The starting design is a 64-residue minibinder that lays its first helix across a largely helical surface of the transcription antitermination protein NusB from Sutterella. All structures and outcomes described here are model predictions rather than experimental results.

Target sequence: MTEAHKPSRQAHSPRRLARVFALLGVYEWIANPELSAEKIEQGLRALIEEEDGGPVEGAGLTVEDWSRADRELLSALLSGVVCEHAAIEAAFAPFVDRDLKRVSLVERSILFLGTFELMRAPETPYRVVLNEAIELAKRFGSGYRFTNAVLERVAEKVRETEFKADHAEKAQKDAK

Starting binder sequence: MTKEEQIARYRRLIAATNFDREVSIKKVNDNFGGVDREELTKMVNDEADRKVDYYKKQIEILEQ

Folding the sequences together gives this model.
Amino acid sequence: MTEAHKPSRQAHSPRRLARVFALLGVYEWIANPELSAEKIEQGLRALIEEEDGGPVEGAGLTVEDWSRADRELLSALLSGVVCEHAAIEAAFAPFVDRDLKRVSLVERSILFLGTFELMRAPETPYRVVLNEAIELAKRFGSGYRFTNAVLERVAEKVRETEFKADHAEKAQKDAK
Amino acid sequence: MTKEEQIARYRRLIAATNFDREVSIKKVNDNFGGVDREELTKMVNDEADRKVDYYKKQIEILEQ
Repeated sequence: MTEAHKPSRQAHSPRRLARVFALLGVYEWIANPELSAEKIEQGLRALIEEEDGGPVEGAGLTVEDWSRADRELLSALLSGVVCEHAAIEAAFAPFVDRDLKRVSLVERSILFLGTFELMRAPETPYRVVLNEAIELAKRFGSGYRFTNAVLERVAEKVRETEFKADHAEKAQKDAK
Repeated sequence: MTKEEQIARYRRLIAATNFDREVSIKKVNDNFGGVDREELTKMVNDEADRKVDYYKKQIEILEQ
């Protein structure tokens, strides 16, 4: 795993791929909010499999990526965001410090996904949720600072016990 | 495929095209500056606009 040319499973894990496709799915939902999560997932399959370098070529998404993605996680992320979107938006919106028109749909999609996982997936440590959001923003967004700052504020609020424990541990290590 | 299903498909293609546009513009901004950035940005937007315009026209036809 030290060779520079070999792609690592960690960089393209089935769960990371699920979040990549969930990002595209949430983006499509924001653009077409009447769509159900089931229809969005069906449309993702058709979109990826029908297109030889089609409308998502710039994003670098392939049929192989689709076949490797964790479908259970993808379905959970899509249905969760679509079903609970009002609660999710209410949780992150207070921490958005700019006009909504300056928040790209990619950035907004990252906020929906990250906030959903923070609120509803306690089995995933908040640091992992934040790291995955950073990776999405690095790959598909204009940068990660905005989305990370918002999601950190959300984590402090909705994962208070975990957040405090993590920061107390870091403070102890820094004092050594 | 029903008319409604065809319209839904074109709407999803528009969303996918706009997603691809955002990612492509990011890559241009990350890798190019000056006149090259401006030219490449225009090329990306022109291609996306062409695709979106085509899809919108198909929807209009189907809704008539």

At one end of the interface, binder Arg9 forms a salt bridge with target Glu50, and binder Arg12 rests against target Leu35 and Gly43. In the middle, binder Phe19 sits among target Leu23, Leu24, Tyr27, Val106 and Phe140, while binder Asn18 and Glu22 hydrogen-bond to that same tyrosine. Further along, binder Val23 and Lys26 meet the region around target Phe140, and binder Asp20 and Lys27 bond to the backbone of target Gly58.

Each step is compared with the incumbent, the best design so far. All substitutions lie in the binder's first helix.

## Step 1: Arg12→Gln

Arg12→Gln is predicted to be strongly deleterious. The arginine lies against target Leu35 and Gly43, whereas the glutamine variant cannot be placed reliably on the target. The shorter, uncharged side chain may lack the reach or charge this site favors, and the starting design remains the incumbent.

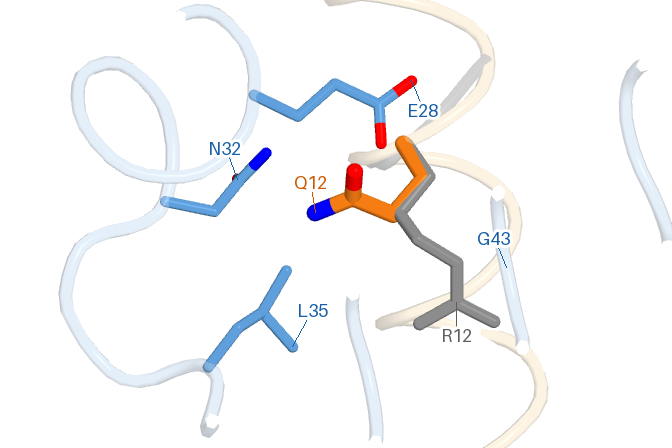
Arg12→Gln is overlaid on the earlier pose, with the old side chain in gray, the new one in orange, and target Glu28, Asn32, Leu35 and Gly43 in blue. Only one of the repeated predictions is pictured each time, with dashes for its possible hydrogen bonds; a bond that most other predictions lack is treated as absent in the text.

## Step 2: Asn18→Leu

The predicted effect of Asn18→Leu is negative. The backbone hydrogen bond to target Tyr27 survives, and leucine adds packing against that residue. These contacts do not explain the loss. Asn18 stays.

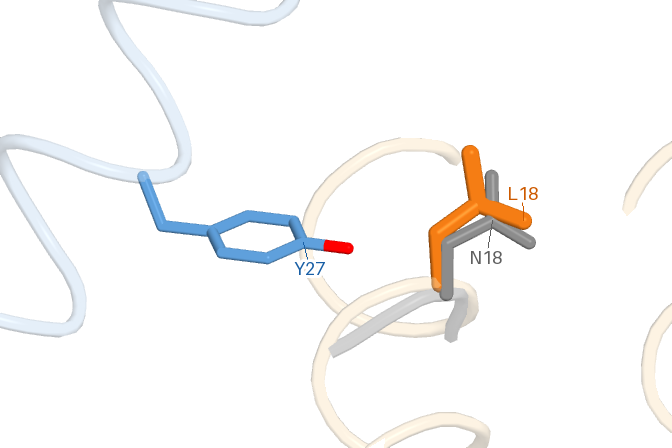
Asn18→Leu is shown beside target Tyr27.

## Step 3: Val23→Arg

Val23→Arg brings a large predicted loss. Valine offers a compact nonpolar surface to target Phe140, and with arginine no dependable binding pose emerges. A long, charged side chain probably fits poorly beside this ring, so valine is retained.

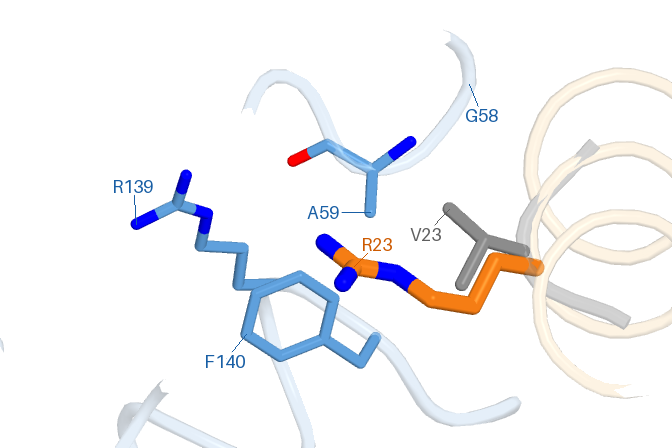
Val23→Arg is overlaid on the earlier pose near target Gly58, Ala59, Arg139 and Phe140.

## Step 4: Phe19→Ile

Phe19→Ile is predicted to diminish binding sharply. Phenylalanine occupies the hydrophobic pocket formed by target Leu23, Leu24, Tyr27, Val106 and Phe140, while the variant's placement is uncertain. Isoleucine is also nonpolar, but it is smaller and branches near the backbone, which suggests that size and shape matter here. It is not adopted.

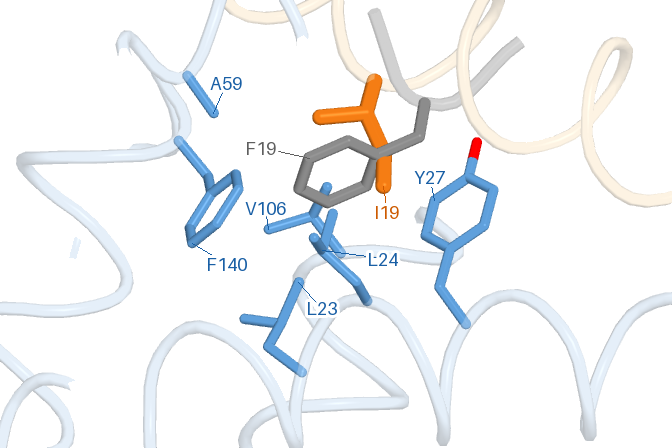
Phe19→Ile appears among target Leu23, Leu24, Tyr27, Ala59, Val106 and Phe140.

## Step 5: Glu22→Arg

For Glu22→Arg, the predicted effect is strongly negative. Glutamate hydrogen-bonds to target Tyr27 and lies against both it and Val106, but the arginine variant finds no convincing pose. Exchanging a negatively charged hydrogen-bond acceptor for a longer, positive donor plausibly disrupts the pairing with the tyrosine. The incumbent is unchanged.

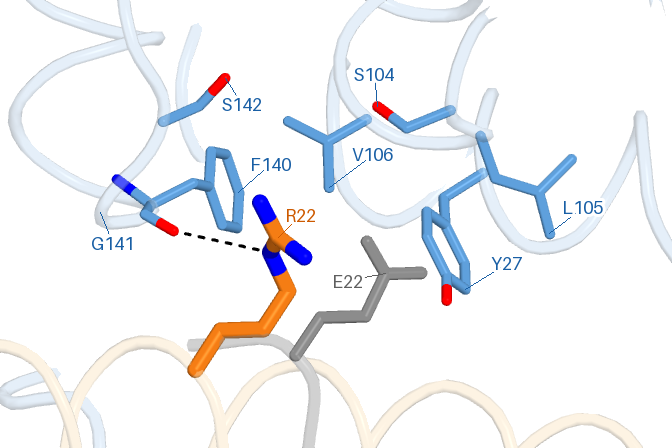
Glu22→Arg is shown with target Tyr27, Ser104, Val106 and Phe140.

## Step 6: Phe19→Leu

A large predicted loss follows from Phe19→Leu. Leucine still touches target Leu23, Leu24, Tyr27 and Phe140 but no longer reaches Val106. Binder Asn18 also loses its backbone hydrogen bond to target Tyr27, although binder Val23 gains contact with target Gly58. Leucine seems to fill the pocket less completely than the aromatic ring, and it is set aside.

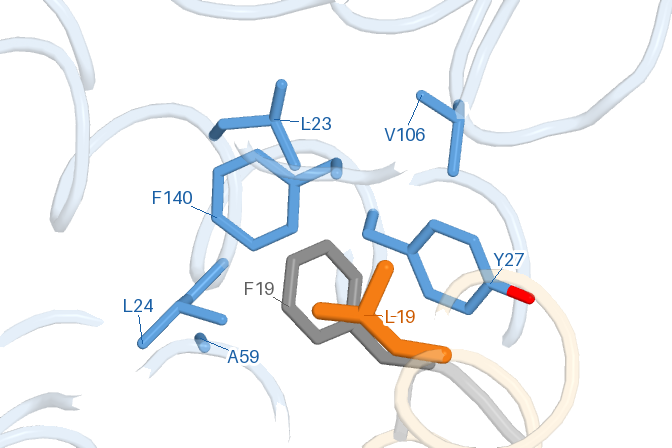
Phe19→Leu is drawn with target Leu23, Leu24, Tyr27, Ala59, Val106 and Phe140.

## Step 7: Phe19→Ala

Phe19→Ala is predicted to be highly deleterious. Only a methyl group remains where the ring spans from target Leu23 to Val106, and the complex can no longer be modelled with confidence. Together with isoleucine and leucine, this points to a pocket that needs a large, flat side chain. Phe19 stays.

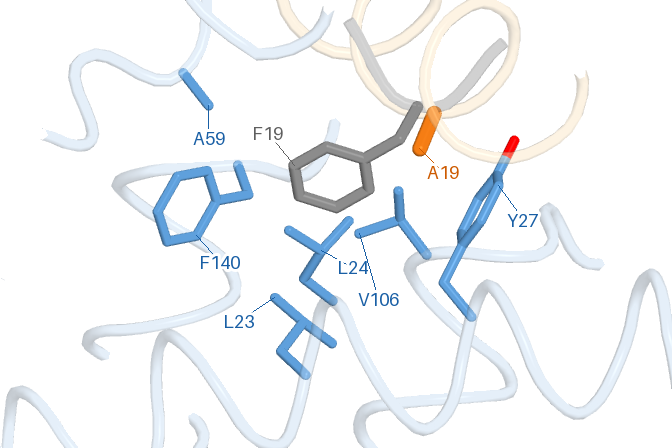
Phe19→Ala is overlaid on the earlier pose among target Leu23, Leu24, Tyr27, Val106 and Phe140.

## Step 8: Arg9→Lys

Arg9→Lys is predicted to be beneficial. The salt bridge to target Glu50 disappears, and lysine makes no persistent contact of its own. Meanwhile binder Arg12, about one helical turn away, gains a hydrogen bond to the backbone of target Lys39. Releasing the salt bridge may let this end of the helix settle differently, though the link is indirect. The Lys9 design becomes the incumbent.

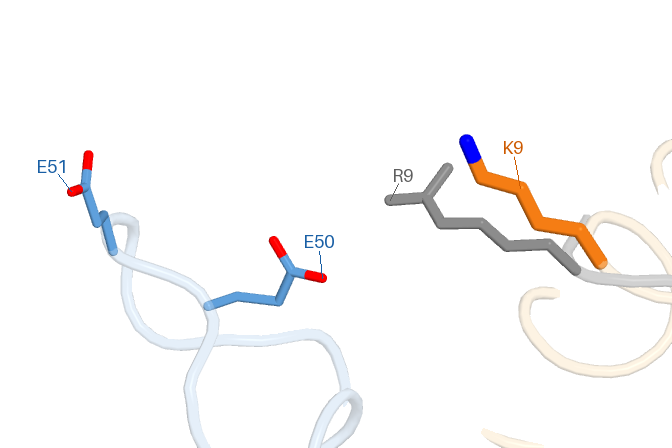
Arg9→Lys is shown near target Glu50 and Glu51.

## Step 9: Glu22→Tyr

Glu22→Tyr gives a predicted loss. The new side chain hydrogen-bonds to target Ser104 and lies against Ser104, Val106 and Gly141, but gives up glutamate's contacts with target Tyr27. Hydrogen bonds from the binder's Asn18 backbone to target Tyr27, and from binder Lys26 to the target's Gly141 backbone, also vanish. The new contacts apparently fail to compensate, and Glu22 is kept.

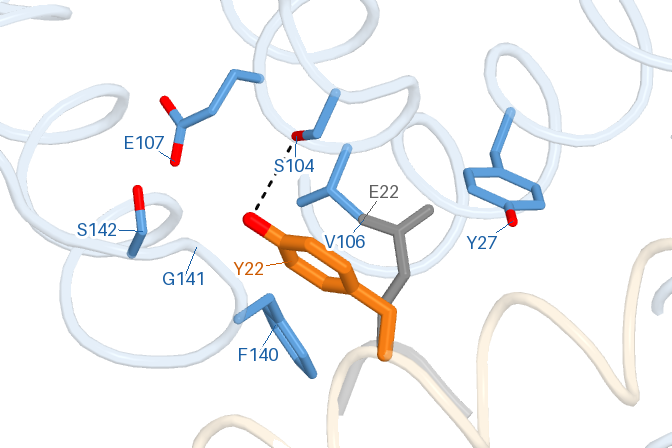
Glu22→Tyr appears with target Tyr27, Ser104, Val106 and Gly141.

## Step 10: Asp20→Leu

Asp20→Leu is predicted to boost binding. In the incumbent, aspartate touches target Val56 and hydrogen-bonds to the backbone of Glu57 and Gly58. Leucine instead nestles against target Pro55, Gly58 and Ala59, whose small, nonpolar surfaces plausibly suit a side chain that sheds water more easily than a carboxylate.

Elsewhere, binder Arg12 moves its hydrogen bond from the backbone of target Lys39 to that of Gly43, and binder Glu22 gains one to target Ser104. Binder Arg11 and Leu13 lose contact with target Asn32 and Pro55, respectively. Leu20 is carried forward with Lys9 in the new incumbent.

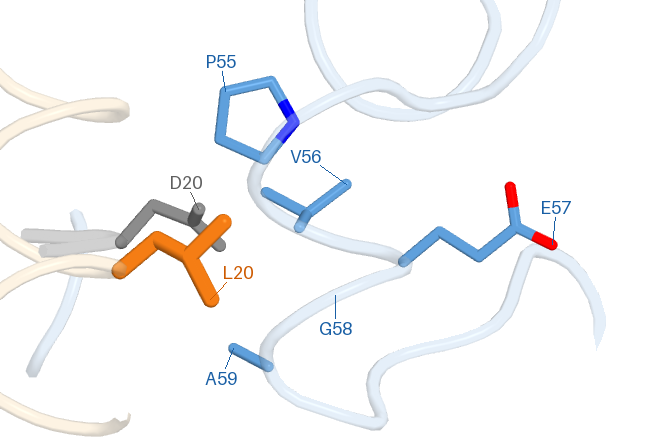
Asp20→Leu is shown along target Pro55, Val56, Glu57, Gly58 and Ala59.

## Step 11: Glu22→Ile

The predicted effect of Glu22→Ile is severely negative. Isoleucine preserves the packing with target Tyr27 and Val106, but its side chain cannot hydrogen-bond to Tyr27 or Ser104. Binder Arg12 and Asn18 also lose hydrogen bonds, and binder Ala16 leaves target Pro55, while binder Val23 picks up target Ala59. Packing alone appears insufficient at position 22, so the incumbent stands.

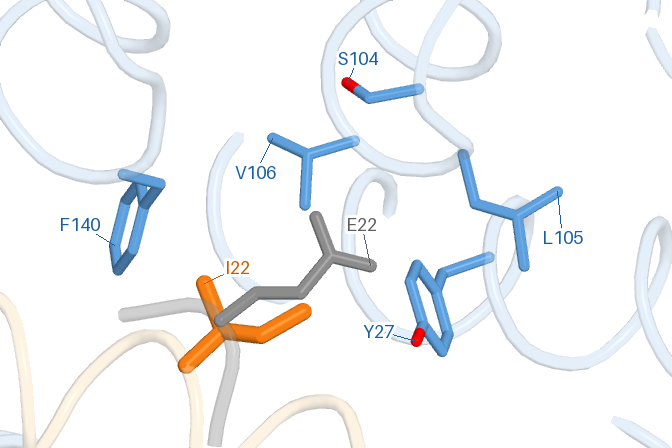
Glu22→Ile is drawn beside target Tyr27, Ser104, Leu105, Val106 and Phe140.

## Step 12: Thr17→Val

Thr17→Val is predicted to be deleterious. Threonine only grazes target Pro55, and the similarly sized valine has no lasting contact with the target. Binder Phe19 loses its contact with target Ala59, hinting at a small shift in how the helix sits, but the cause is unclear. Threonine is retained.

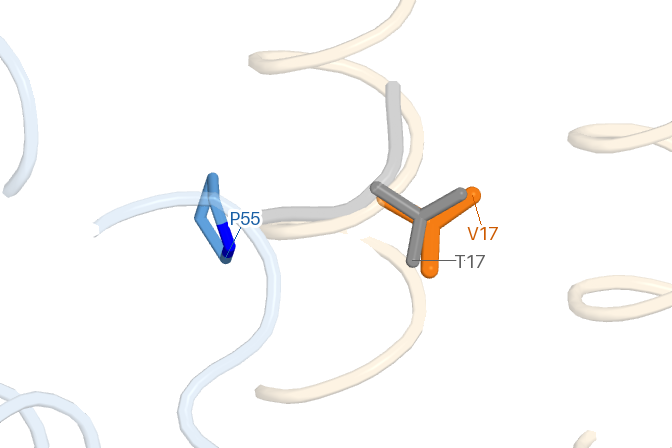
Thr17→Val is shown next to target Pro55.

## Step 13: Leu20→Lys

With Leu20→Lys comes a large predicted loss. Leucine's packing against target Pro55, Gly58 and Ala59 dwindles to a glancing contact with Pro55. The hydrogen bonds from binder Arg12 to target Gly43 and from binder Glu22 to target Ser104 go too. A flexible, positively charged side chain seems a poor match for this nonpolar patch, and Leu20 stays.

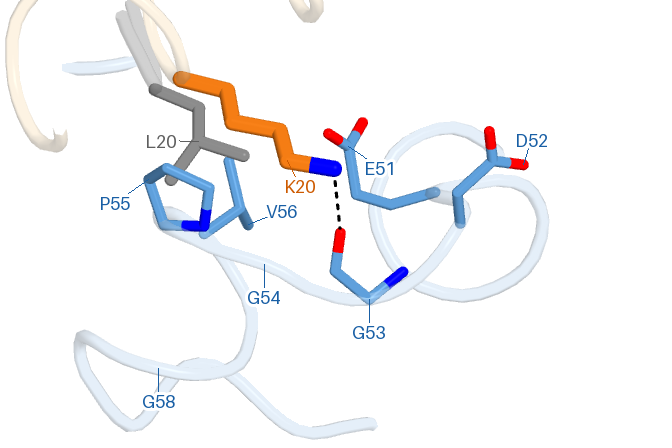
Leu20→Lys appears near target Glu51, Asp52, Pro55, Val56 and Gly58.

## Step 14: Lys27→Arg

Lys27→Arg is predicted to be neutral. In the incumbent, lysine just brushes target Gly58, whereas arginine hydrogen-bonds to the backbone of Gly58 and Ala59. At the edge of the interface, such bonds may do little more than replace bonds to water. The substitution is not carried forward.

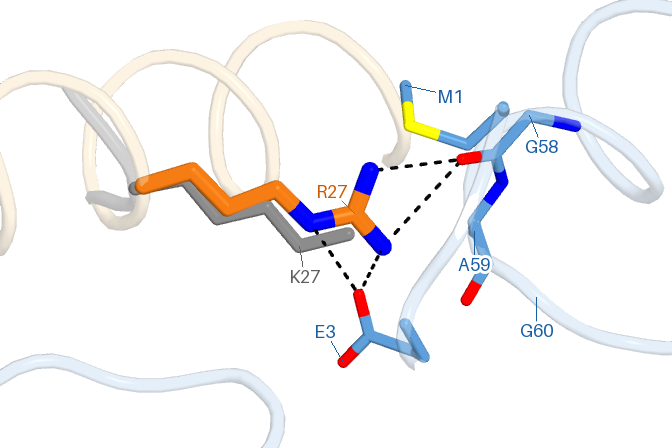
Lys27→Arg is shown with target Gly58, Ala59 and Gly60.

## Step 15: Glu22→Arg

Now made alongside Lys9 and Leu20, Glu22→Arg is predicted to diminish binding greatly. Here glutamate hydrogen-bonds to both target Tyr27 and Ser104, and the arginine variant again has no trustworthy pose. The same result in two backgrounds suggests a local chemical mismatch. Glutamate remains.

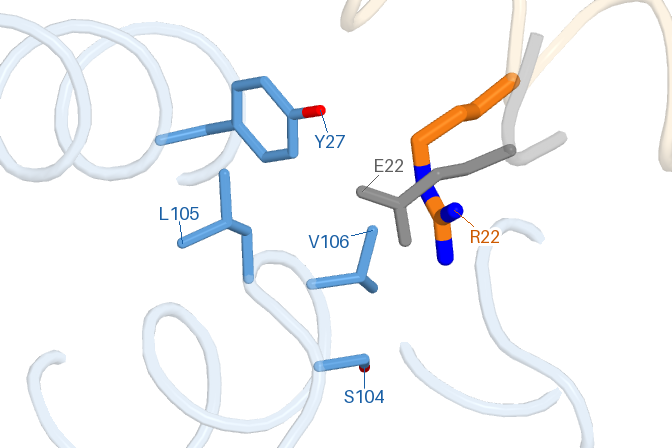
Glu22→Arg is drawn with target Tyr27, Ser104, Leu105 and Val106.

## Step 16: Leu13→Ser

Leu13→Ser has a strongly negative predicted effect. Leucine makes only marginal contact with target Leu47, and serine holds no stable contact, a difference too small to explain the outcome. Binder Arg12 and Glu22 lose their hydrogen bonds to target Gly43 and Ser104, respectively. Serine, being polar and less inclined to form helices, may unsettle the helix that presents them. Leu13 is kept.

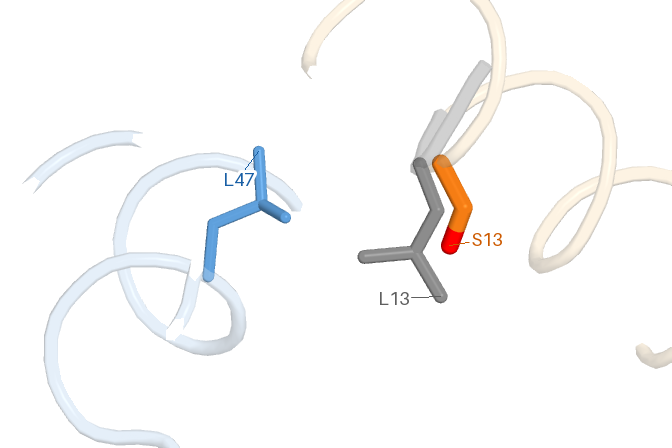
Leu13→Ser is shown beside target Leu47.

## Step 17: Leu20→Val

Leu20→Val yields no clear predicted gain or loss. Valine rests on target Val56 and Gly58, where leucine covers Pro55, Gly58 and Ala59. Its neighbors adjust: binder Leu13 replaces Ala16 against target Pro55, binder Val23 reaches target Ala59, and binder Lys27 bonds to the target's Gly58 backbone. The patch seems to accept either aliphatic shape, and the incumbent keeps leucine.

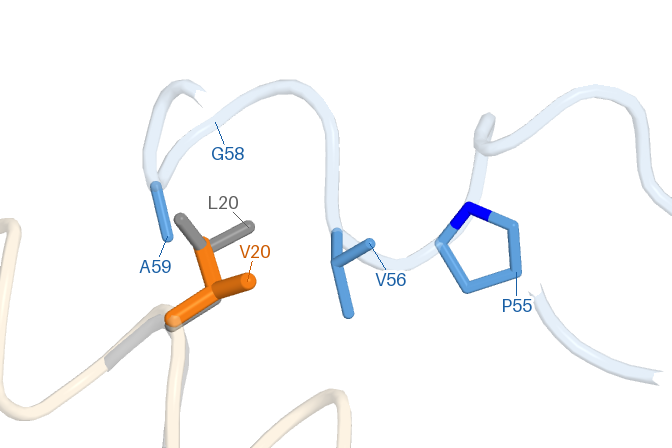
Leu20→Val appears against target Pro55, Val56, Gly58 and Ala59.

## Step 18: Glu22→Lys

Glu22→Lys is predicted to be severely deleterious. Glutamate engages target Tyr27, Ser104 and Val106, while the lysine variant has no well-defined position on the target. Like arginine, lysine reverses the charge and offers no side-chain acceptor, the likely reason for the loss. It is not adopted.

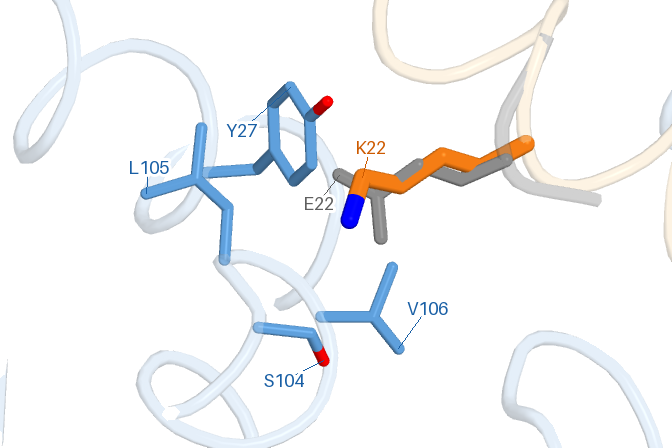
Glu22→Lys is shown near target Tyr27, Ser104, Leu105 and Val106.

## The resulting design

The best design is Arg9→Lys/Asp20→Leu, a large predicted gain over the start, with a confidently modelled interface.

Final binder sequence: MTKEEQIAKYRRLIAATNFLREVSIKKVNDNFGGVDREELTKMVNDEADRKVDYYKKQIEILEQ

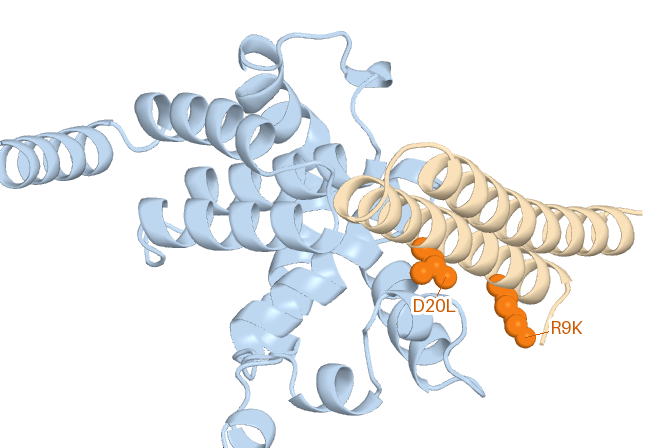
The whole final complex shows the target in pale blue and the binder in pale orange, with the side chains from Arg9→Lys/Asp20→Leu as orange spheres.

## What this target wants from a binder

The predictions favor a helix anchored by Phe19 and Glu22. Phenylalanine fills the pocket lined by target Leu23, Leu24, Tyr27, Val106 and Phe140, where smaller aliphatic residues fare far worse. Glutamate hydrogen-bonds to target Tyr27 and Ser104. Tyrosine in its place is a predicted loss, and isoleucine, lysine or arginine a large one.

Around these anchors, the predictions prefer leucine or valine at binder position 20, facing the target stretch from Pro55 to Ala59, and compact Val23 against target Phe140. Binder Arg12 holds one end of the interface at target Gly43. Binder Lys26 holds the other at target Lys138 to Gly141, though no alternative is tested there. Lysine is preferred to arginine at position 9 despite the lost salt bridge, and either serves at 27.

The changes to avoid, as modelled, are shrinking binder Phe19, shortening Arg12 to glutamine, and placing a positive charge at position 20, 22 or 23. Binder Leu13, Thr17 and Asn18 are also favored over the replacements tried, even though their side chains make little contact with the target.